Engineer: The target is an OmpR/PhoB-type domain-containing protein from Clostridia: MPEKPKVYIQTFYGFDVFVNGRVIYFPSKKSKELLAILVNQRGGSVSLAQVVHILYGNIKESTAKKNIRVVYHRLRRTLEEYGCEEMLIHKRGIFSVHTEWFECDLYEFVKGNETYMTAYTGTYMAEYPWASATIPYLDKIYARMNDNDKTRREIYSEEWIG

The starting design is a 63-residue minibinder: MNQELLDKVRKDEELTHEEYDELYKLFLEKQGLGYTEEGVNAFQKFVVNASNYSKEEIDKIFS

In silico complex, binder last:
């Protein structure tokens, strides 16, 4: 049996999925965007209504449900081609991702990983206007870590002035 | 042709993941479309509107 593939999801600058170091192709742009919505929630549950609103705005619920069924099917099929569909969770109209199935710059950044702190330049999932709502949260994290670093440097500098 | 699958689609019955994949491949083949965004969009439009089609219209799409 093949080993579980190494999956990395990039969210800084633009949204891309890498499997074993190679960017994967999504024939369905809506399916790629659905994955981005789920990744942005960091394992939290996303309702059908939330997905519908983001992807389709205000359309009839019955039409929206049919659209999302196709979008989700295509997303799952694309990930199956690369052996990583198990990252997806879908039960009774609730969508999420298994965050431990993949490595993600957003997730490491939120944890305070310094490597990903230097990778963040204020740009996040640039393809998706709705993702801009997350930027203030990321900016707060970035500023807090910079303040901590500045405090450390100032302490060391004052120690040398003796 | 899988008439049982097409009947489920026309009757707006929920399909399994495997049934969606089978329908998708068949639709693209019969419509002469590739595995591209154009093909996906055409398939999605078909599925969303399928319950509005008569049996004859469905048969023509998949003829």
């Amino acid at each position: 049996m093949p080993e579980k593939p190494k999956v990395y999801i990039q969210t800084f600058y633009g949204f891309d999925v890498f499997v074993n170091g190679r960017v994967i192709y999504f024939p369905s742009k809506k399916s790629k965007e659905l994955l981005a919505i789920l990744v942005n929630q960091r394992g939290g549950s996303v309702s059908l209504a939330q997905v519908v609103h983001i992807l389709y705005g205000n359309i009839k619920e019955s039409t929206a449900k049919k659209n999302i069924r196709v979008v989700y099917h295509r997303l799952r099929r694309t990930l199956e081609e690369y052996g990583c569909e198990e990252m997806l969770i879908h039960k009774r109209g609730i969508f999420s991702v298994h965050t431990e199935w993949f490595e993600c710059d957003l997730y490491e950044f939120v944890k305070g990983n310094e490597t990903y702190m230097t990778a963040y330049t204020g740009t996040y999932m640039a393809e998706y206007p709705w993702a801009s709502a997350t930027i203030p949260y990321l900016d707060k994290i970035y500023a807090r870590m910079n303040d901590n670093d500045k405090t450390r440097r100032e302490i060391y500098s004052e120690e040398w002035i003796g | 042709m899988n008439q049982e699958l097409l009947d489920k689609v026309r009757k707006d019955e929920e399909l399994t993941h495997e049934e969606y994949d089978e329908l998708y491949k068949l639709f693209l083949e019969k419509q002469g479309l590739g595995y591209t965004e154009e093909g996906v969009n055409a398939f999605q439009k078909f599925v969303v509107n399928a319950s509005n089609y008569s049996k004859e219209e469905i048969d023509k799409i998949f003829s």

Where do they meet?

Analyst: The target's site is mostly helical and rich in positive charge, including Lys29, Lys66, Arg69, Arg74 and Arg77. Among these lie Asn67, Val70 and His73, with Pro27 and Ser28 in a nearby loop. The binder faces it mainly with its second and third helices. Every structure and outcome here is computed, with no experimental confirmation. Each mutant is built on the incumbent, the best design so far, and compared with it.

Engineer: Assess whether Lys11 to Arg in the binder damages predicted binding.

Analyst: It doesn't; predicted binding is stable. This first-helix position keeps its positive charge, and neither side chain holds a steady contact with the target. The starting design remains the incumbent.

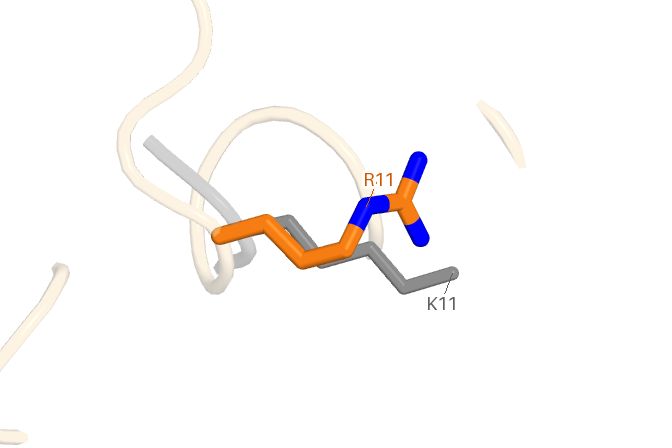
Lys11 to Arg, with the old side chain gray and the new one orange; target residues, blue in these close-ups, are too distant to be drawn here. Only one of the repeated predictions is pictured each time, with dashes for its possible hydrogen bonds; only those that persist from model to model count as bonds in the text.

Engineer: Is Asn41 to Asp with Gln44 to Ala bad news for modelled binding?

Analyst: Yes, predicted binding suffers. Both sit in the third helix, where position 41 makes no lasting contact either way. Gln44 hydrogen-bonds to the target's Tyr56 and to Asn67, backbone included, while alanine retains only contact with Val70. Losing that network is the likely cost, though the substitutions aren't separated.

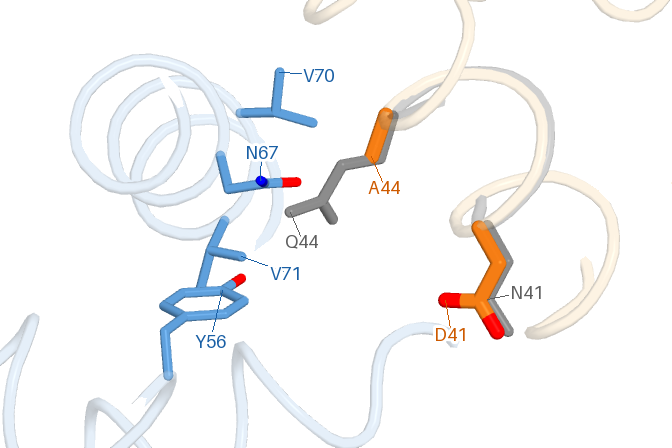
Gln44 to Ala and Asn41 to Asp, with target Tyr56, Asn67, Val70 and Val71.

Engineer: True or false: Glu37 to Trp would cost the binder some predicted binding.

Analyst: True, much of it is predicted to go. Glu37, in the third helix, lies against the target's Lys29 and forms a salt bridge with it. The mutant has no reliable docked position, so its contacts are unknown. A bulky, uncharged ring plausibly makes a poor partner for that lysine.

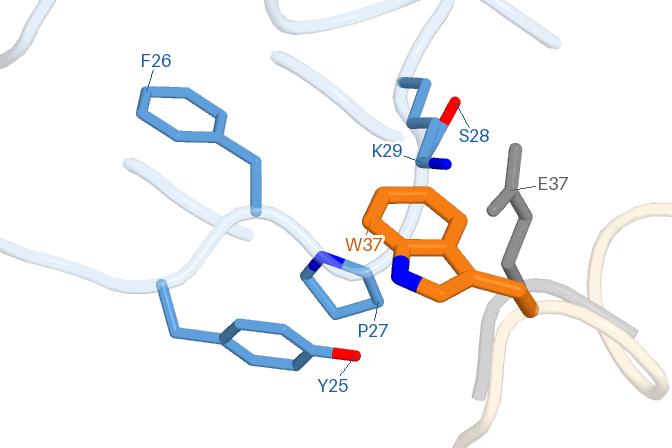
Glu37 to Trp, overlaid on the incumbent's pose, with target Tyr25, Pro27 and Lys29.

Engineer: Does Tyr20 to Val with Ser51 to Gly leave predicted affinity intact?

Analyst: No, predicted affinity drops sharply, and the docking becomes uncertain. Tyr20, in the second helix, rests against the target's His73, and Ser51, in the third, hydrogen-bonds to its Lys66. Valine has less reach, while glycine loses the hydroxyl and can loosen a helix. Either could be responsible.

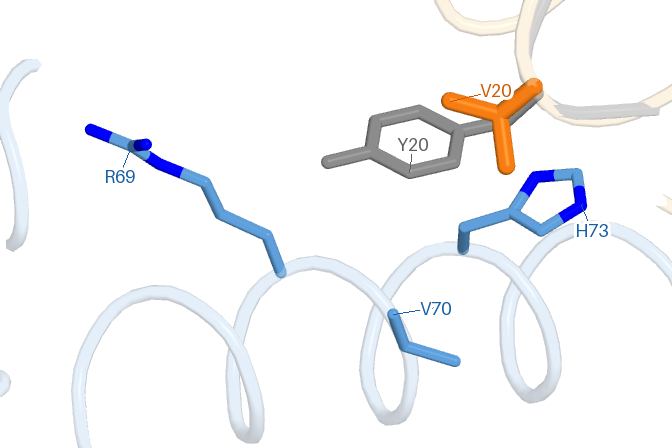
Tyr20 to Val, overlaid on the incumbent's pose, with target Arg69, Val70 and His73.

Engineer: With Glu38 to Lys and Gln44 to Lys, is binding expected to be tighter or looser than the incumbent's?

Analyst: Far looser, by prediction, with no dependable pose. Glu38, in the third helix, has no steady target partner, but lysine at 44 cannot reproduce glutamine's ability to both donate and accept hydrogen bonds. The pair also adds positive charge facing a positive site, which may compound the loss.

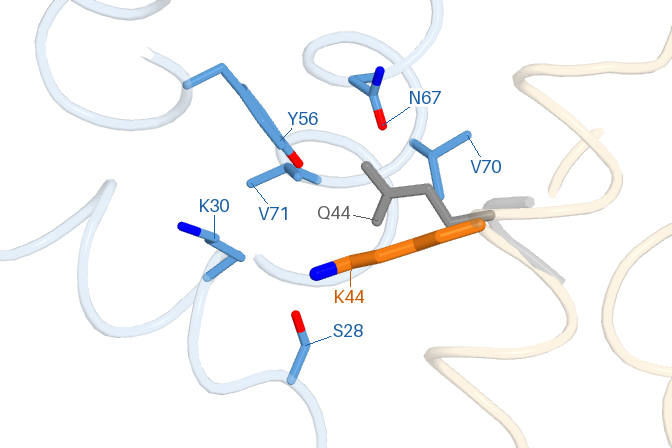
Gln44 to Lys, overlaid on the incumbent's pose, with target Lys30, Tyr56, Asn67 and Val70.

Engineer: Assess whether Glu14 to Ala damages predicted binding.

Analyst: It does; predicted binding suffers badly, and the mutant cannot be placed with confidence. This loop glutamate only grazes the target's Arg69, so the contacts don't explain so large a drop. Longer-range attraction to the positive surface is one possibility.

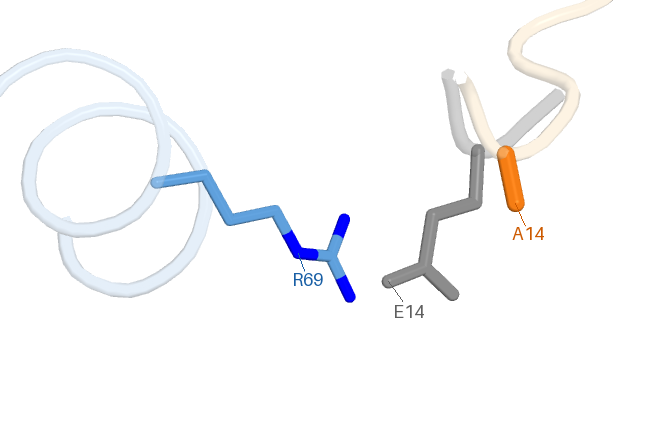
Glu14 to Ala, overlaid on the incumbent's pose, with target Arg69.

Engineer: Is Gln44 to Leu with Val48 to Phe bad news for modelled binding?

Analyst: Yes, predicted binding falls steeply, leaving no trustworthy pose. Leucine cannot make Gln44's hydrogen bonds. Val48, a helical turn away, nestles against the target's Lys66 and Asn67, where phenylalanine may be too large. Their separate effects are unknown.

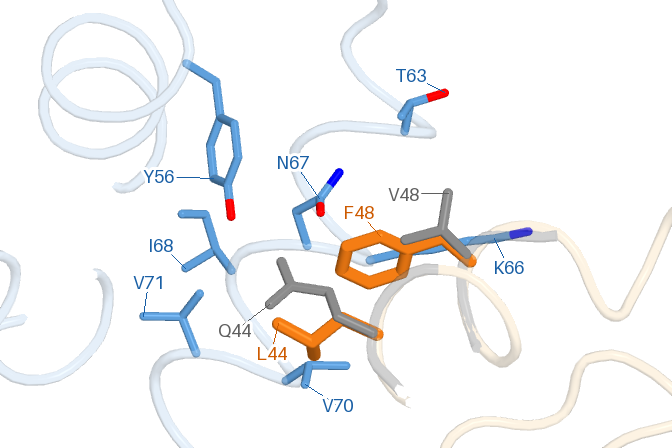
Gln44 to Leu and Val48 to Phe, overlaid on the incumbent's pose, with target Tyr56, Lys66, Asn67 and Val70.

Engineer: True or false: Glu37 to Lys with Ser51 to Tyr would cost some predicted binding.

Analyst: True, predicted binding weakens, and the pose is in doubt. Lysine at 37 would face the target's Lys29 with a like charge, while tyrosine puts a large ring where serine bonds to its Lys66. Both are plausible liabilities.

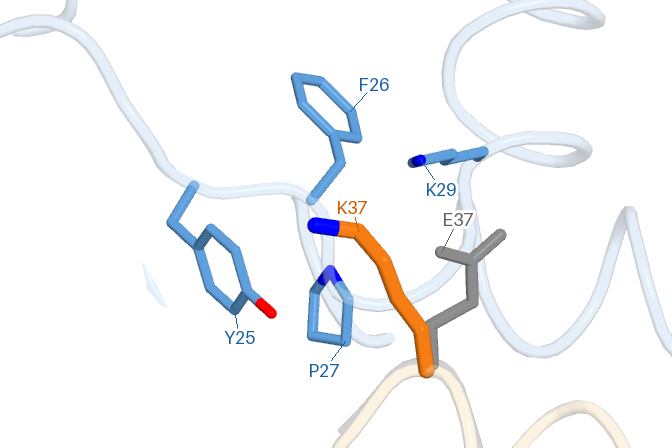
Glu37 to Lys, overlaid on the incumbent's pose, with target Tyr25, Pro27 and Lys29.

Engineer: Does Asp12 to Arg with Glu14 to Asp leave predicted affinity intact?

Analyst: No, predicted affinity plunges, and no convincing pose emerges. Asp12, in the same loop as Glu14, forms a salt bridge with the target's Lys66. Arginine reverses that charge, making it the likelier culprit, though shortening residue 14 could matter too.

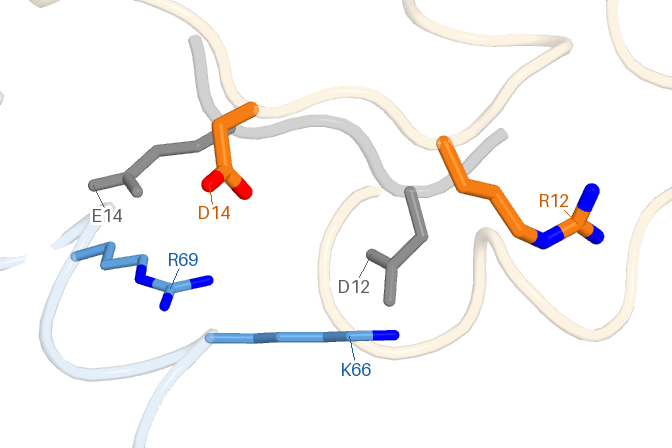
Asp12 to Arg and Glu14 to Asp, overlaid on the incumbent's pose, with target Lys66 and Arg69.

Engineer: Is the Val47 to Leu mutant expected to bind more tightly or more loosely than the incumbent?

Analyst: Much more loosely, in the prediction, and its placement is unsure. Val47, in the third helix, meets the target's Val70 in a hydrophobic contact. Leucine is also hydrophobic but longer and differently branched, which suggests this spot is strict about shape.

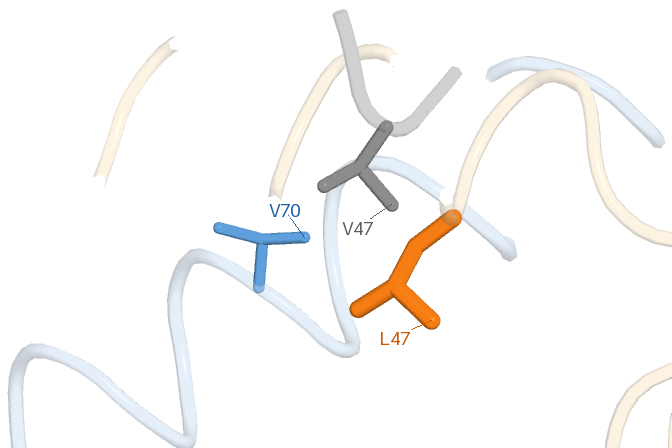
Val47 to Leu, with target Val70.

Engineer: Assess whether Tyr24 to Trp with Glu37 to Val damages predicted binding.

Analyst: It does; predicted binding suffers heavily, without a credible pose. Tyr24, in the second helix, leans on the target's Arg74, and tryptophan adds bulk there. Valine at 37 gives up the salt bridge to its Lys29, so the loss cannot be assigned to tryptophan alone.

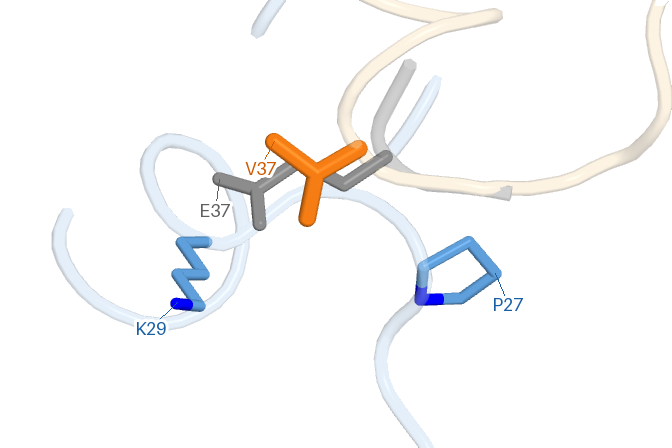
Glu37 to Val, overlaid on the incumbent's pose, with target Pro27 and Lys29.

Engineer: Is Tyr24 to Asp bad news for modelled binding?

Analyst: No, good news: predicted binding rises. Where tyrosine simply rests against the target's Arg74, aspartate forms salt bridges with Arg74 and Arg77 and hydrogen-bonds to His73. A compact negative charge appears to suit this arginine cluster better than a ring.

Elsewhere, the binder's Asp12, Tyr20 and Lys25 gain packing against Lys66, Val70 and Arg77, respectively. Its Asp21 loses a salt bridge to Arg74, and its Ser51 loses the bond to Lys66. This mutant becomes the incumbent.

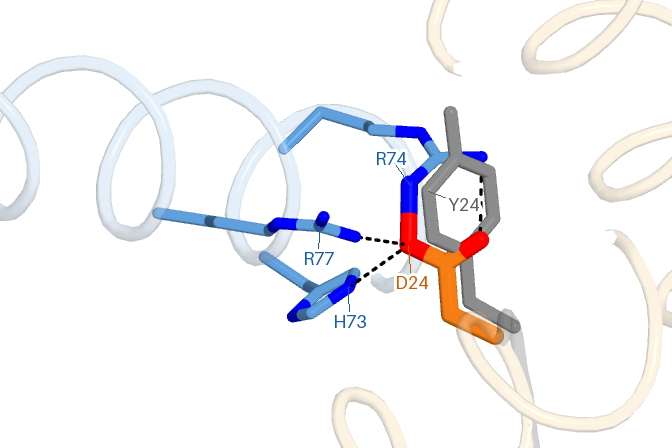
Tyr24 to Asp, with target His73, Arg74 and Arg77.

Engineer: True or false: Lys25 to Gln with Val40 to Pro would cost some predicted binding.

Analyst: True, and the predicted loss is large. Lys25, in the second helix, contacts the target's Arg77, while Val40, in the third, fits against its Pro27, Ser28 and Arg74. Neither replacement keeps a steady contact. The binder shifts, and Asp24 loses its salt bridge to Arg77. New contacts, including binder Lys45 with target Glu81, don't compensate. Proline may distort the helix, but its effect isn't isolated.

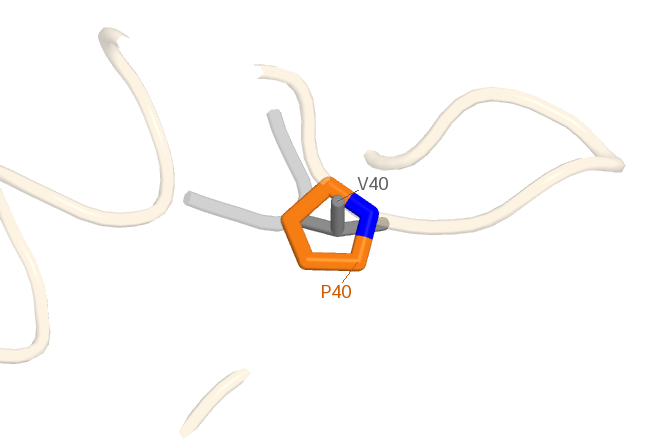
Val40 to Pro, with the old binder overlaid on the new pose and no target residue near enough to draw.

Engineer: Does Asp21 to Ser leave predicted affinity intact?

Analyst: Yes, predicted affinity is about the same. Asp21, in the second helix, touches the target's His73 and forms a salt bridge with its Arg77. Serine only brushes His73, and the binder's Lys25 also loses contact with Arg77. Perhaps the bridge is dispensable because Asp24 already pairs with that arginine. The incumbent stays.

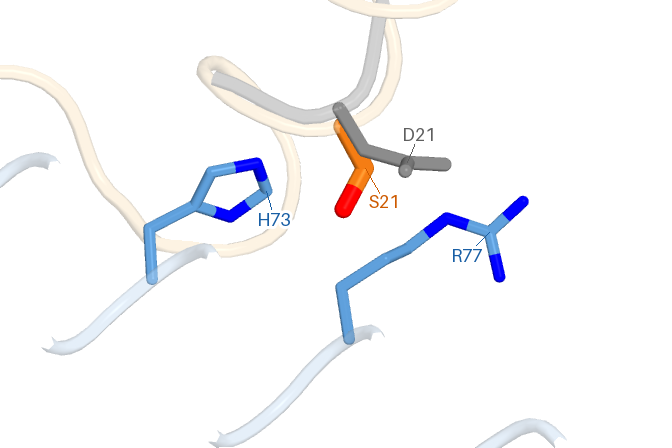
Asp21 to Ser, with target His73 and Arg77.

Engineer: With Asp21 to Thr and Tyr35 to Asn, is binding expected to be tighter or looser than the incumbent's?

Analyst: Tighter, by prediction. Threonine, like serine, makes only glancing contact with the target's His73. Tyr35, in a binder loop, lies against Pro27, Arg74 and Arg77 and hydrogen-bonds to Thr78. Asparagine trades these for hydrogen bonds to Arg74 and Glu81, and an amide is well suited to linking such opposite charges. That makes it an appealing explanation, but neither substitution is tested alone. Both carry forward in the new incumbent.

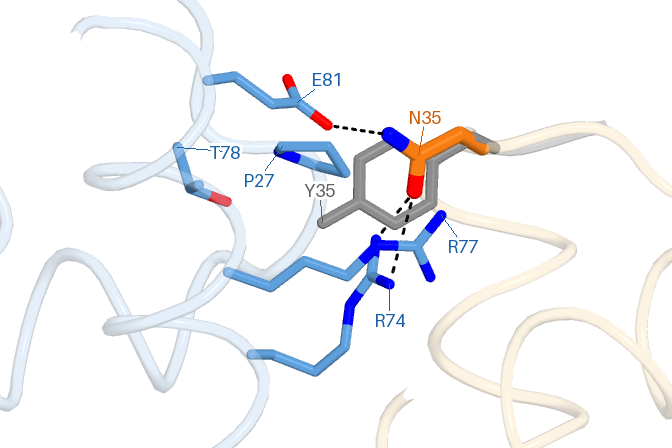
Tyr35 to Asn, with target Pro27, Arg74, Arg77, Thr78 and Glu81.

Engineer: Assess whether Ser51 to Gln damages predicted binding.

Analyst: It doesn't; predicted binding is stable. In this incumbent Ser51 again hydrogen-bonds to the target's Lys66, and glutamine does likewise. The flexible lysine can presumably accommodate either length. The incumbent keeps its serine.

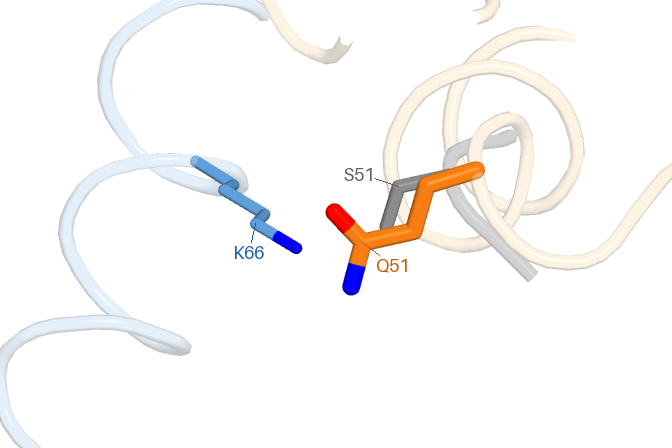
Ser51 to Gln, with target Lys66.

Engineer: On this incumbent, is Asp12 to Arg with Glu14 to Asp bad news for modelled binding?

Analyst: Yes, predicted binding suffers, though less severely than before. Arg12 finds no steady partner, forfeiting the salt bridge to the target's Lys66. Asp14 forms a salt bridge with Arg69, which glutamate merely rests against, while the binder's Tyr20 loses contact with Val70. The new bridge apparently cannot offset the losses.

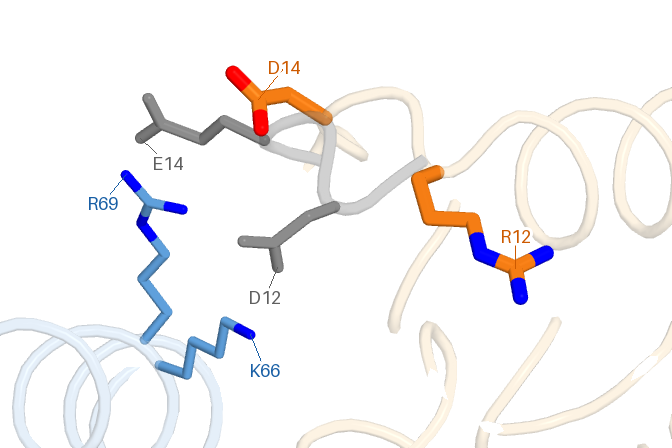
Asp12 to Arg and Glu14 to Asp, with target Lys66 and Arg69.

Engineer: True or false: Tyr20 to Trp with Glu37 to Pro would cost some predicted binding.

Analyst: True, predicted binding falls. Tryptophan keeps tyrosine's contacts with the target's Arg69, Val70 and His73. Proline gives up Glu37's contact with Lys29 and only skims Tyr25 and Pro27. The binder's His17 loses its hold on His73 through hydrogen bonding and its packing with Arg77, although it gains a bond to Arg76, and Asp12 gains a salt bridge to Arg69. Proline fits the pattern of losses at 37, but tryptophan may contribute.

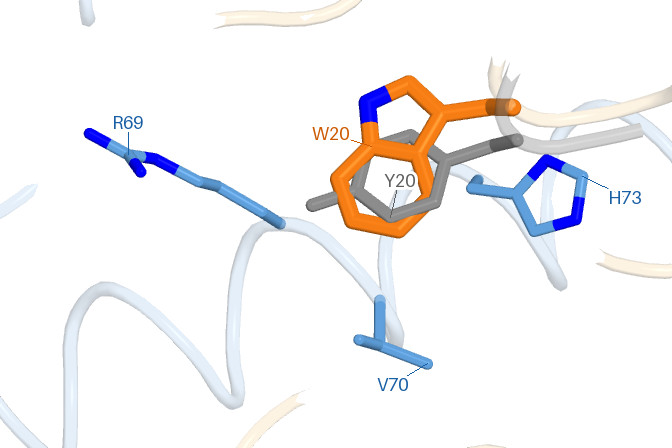
Tyr20 to Trp, with target Arg69, Val70 and His73.

Engineer: Does His17 to Trp leave predicted affinity intact?

Analyst: No, predicted affinity drops. His17, in the second helix, hydrogen-bonds to the target's His73 and Glu80 and sits against Arg76 and Arg77. Tryptophan lies along Arg69, Tyr72, His73 and Arg76 without those bonds. The binder's Glu14 and Leu15 gain polar contacts with Arg69, but its Asn35 loses the bond to Glu81 and its Tyr20 leaves Val70. A small polar ring seems to fit better here.

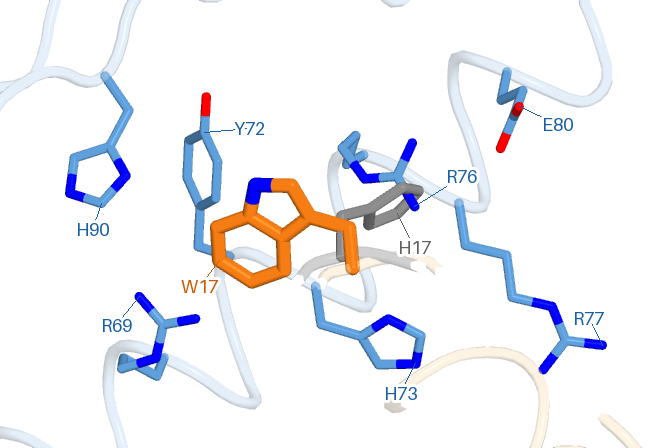
His17 to Trp, with target Arg69, Tyr72, His73, Arg76, Arg77 and Glu80.

Engineer: Which design is best overall?

Analyst: The one combining Asp21 to Thr, Tyr24 to Asp and Tyr35 to Asn. It has a confidently modelled interface and is predicted to bind far better than the starting design.

Its sequence is: MNQELLDKVRKDEELTHEEYTELDKLFLEKQGLGNTEEGVNAFQKFVVNASNYSKEEIDKIFS

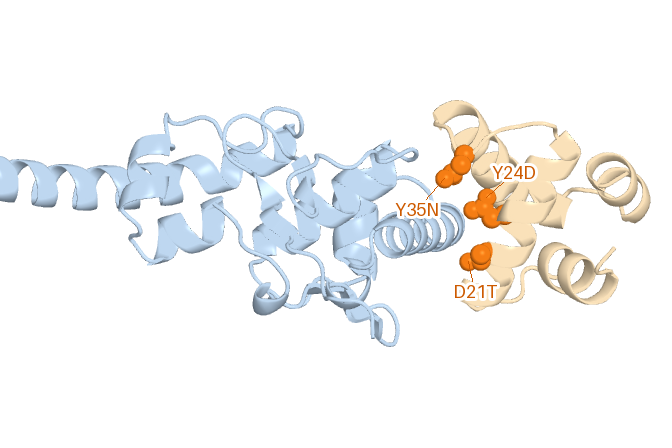
The final complex, with the target pale blue, the binder pale orange and the side chains that differ from the start as orange spheres.

Engineer: What does this target want from a binder?

Analyst: The predictions favor well-placed acids and polar groups around a snug hydrophobic contact. The clearest gain comes from aspartate at binder position 24, facing the target's His73, Arg74 and Arg77. They also favor keeping Asp12 by Lys66, Glu14 by Arg69 and Glu37 by Lys29.

For hydrogen bonds, they favor the binder's His17 toward His73 and Glu80, Gln44 toward Tyr56 and Asn67, and probably Asn35 toward Arg74 and Glu81. The binder's Tyr20, Phe43 and Val47 cover the target's Val70, flanked by its own Val40 and Val48, though of these only Val47 is tested alone. There is latitude at 11, for a small polar residue at 21, and for serine or glutamine at 51.

The predictions discourage swapping interface acids for bases, enlarging His17 or Val47, removing Gln44's amide and introducing proline into the third helix, bearing in mind that several of these warnings rest on paired substitutions.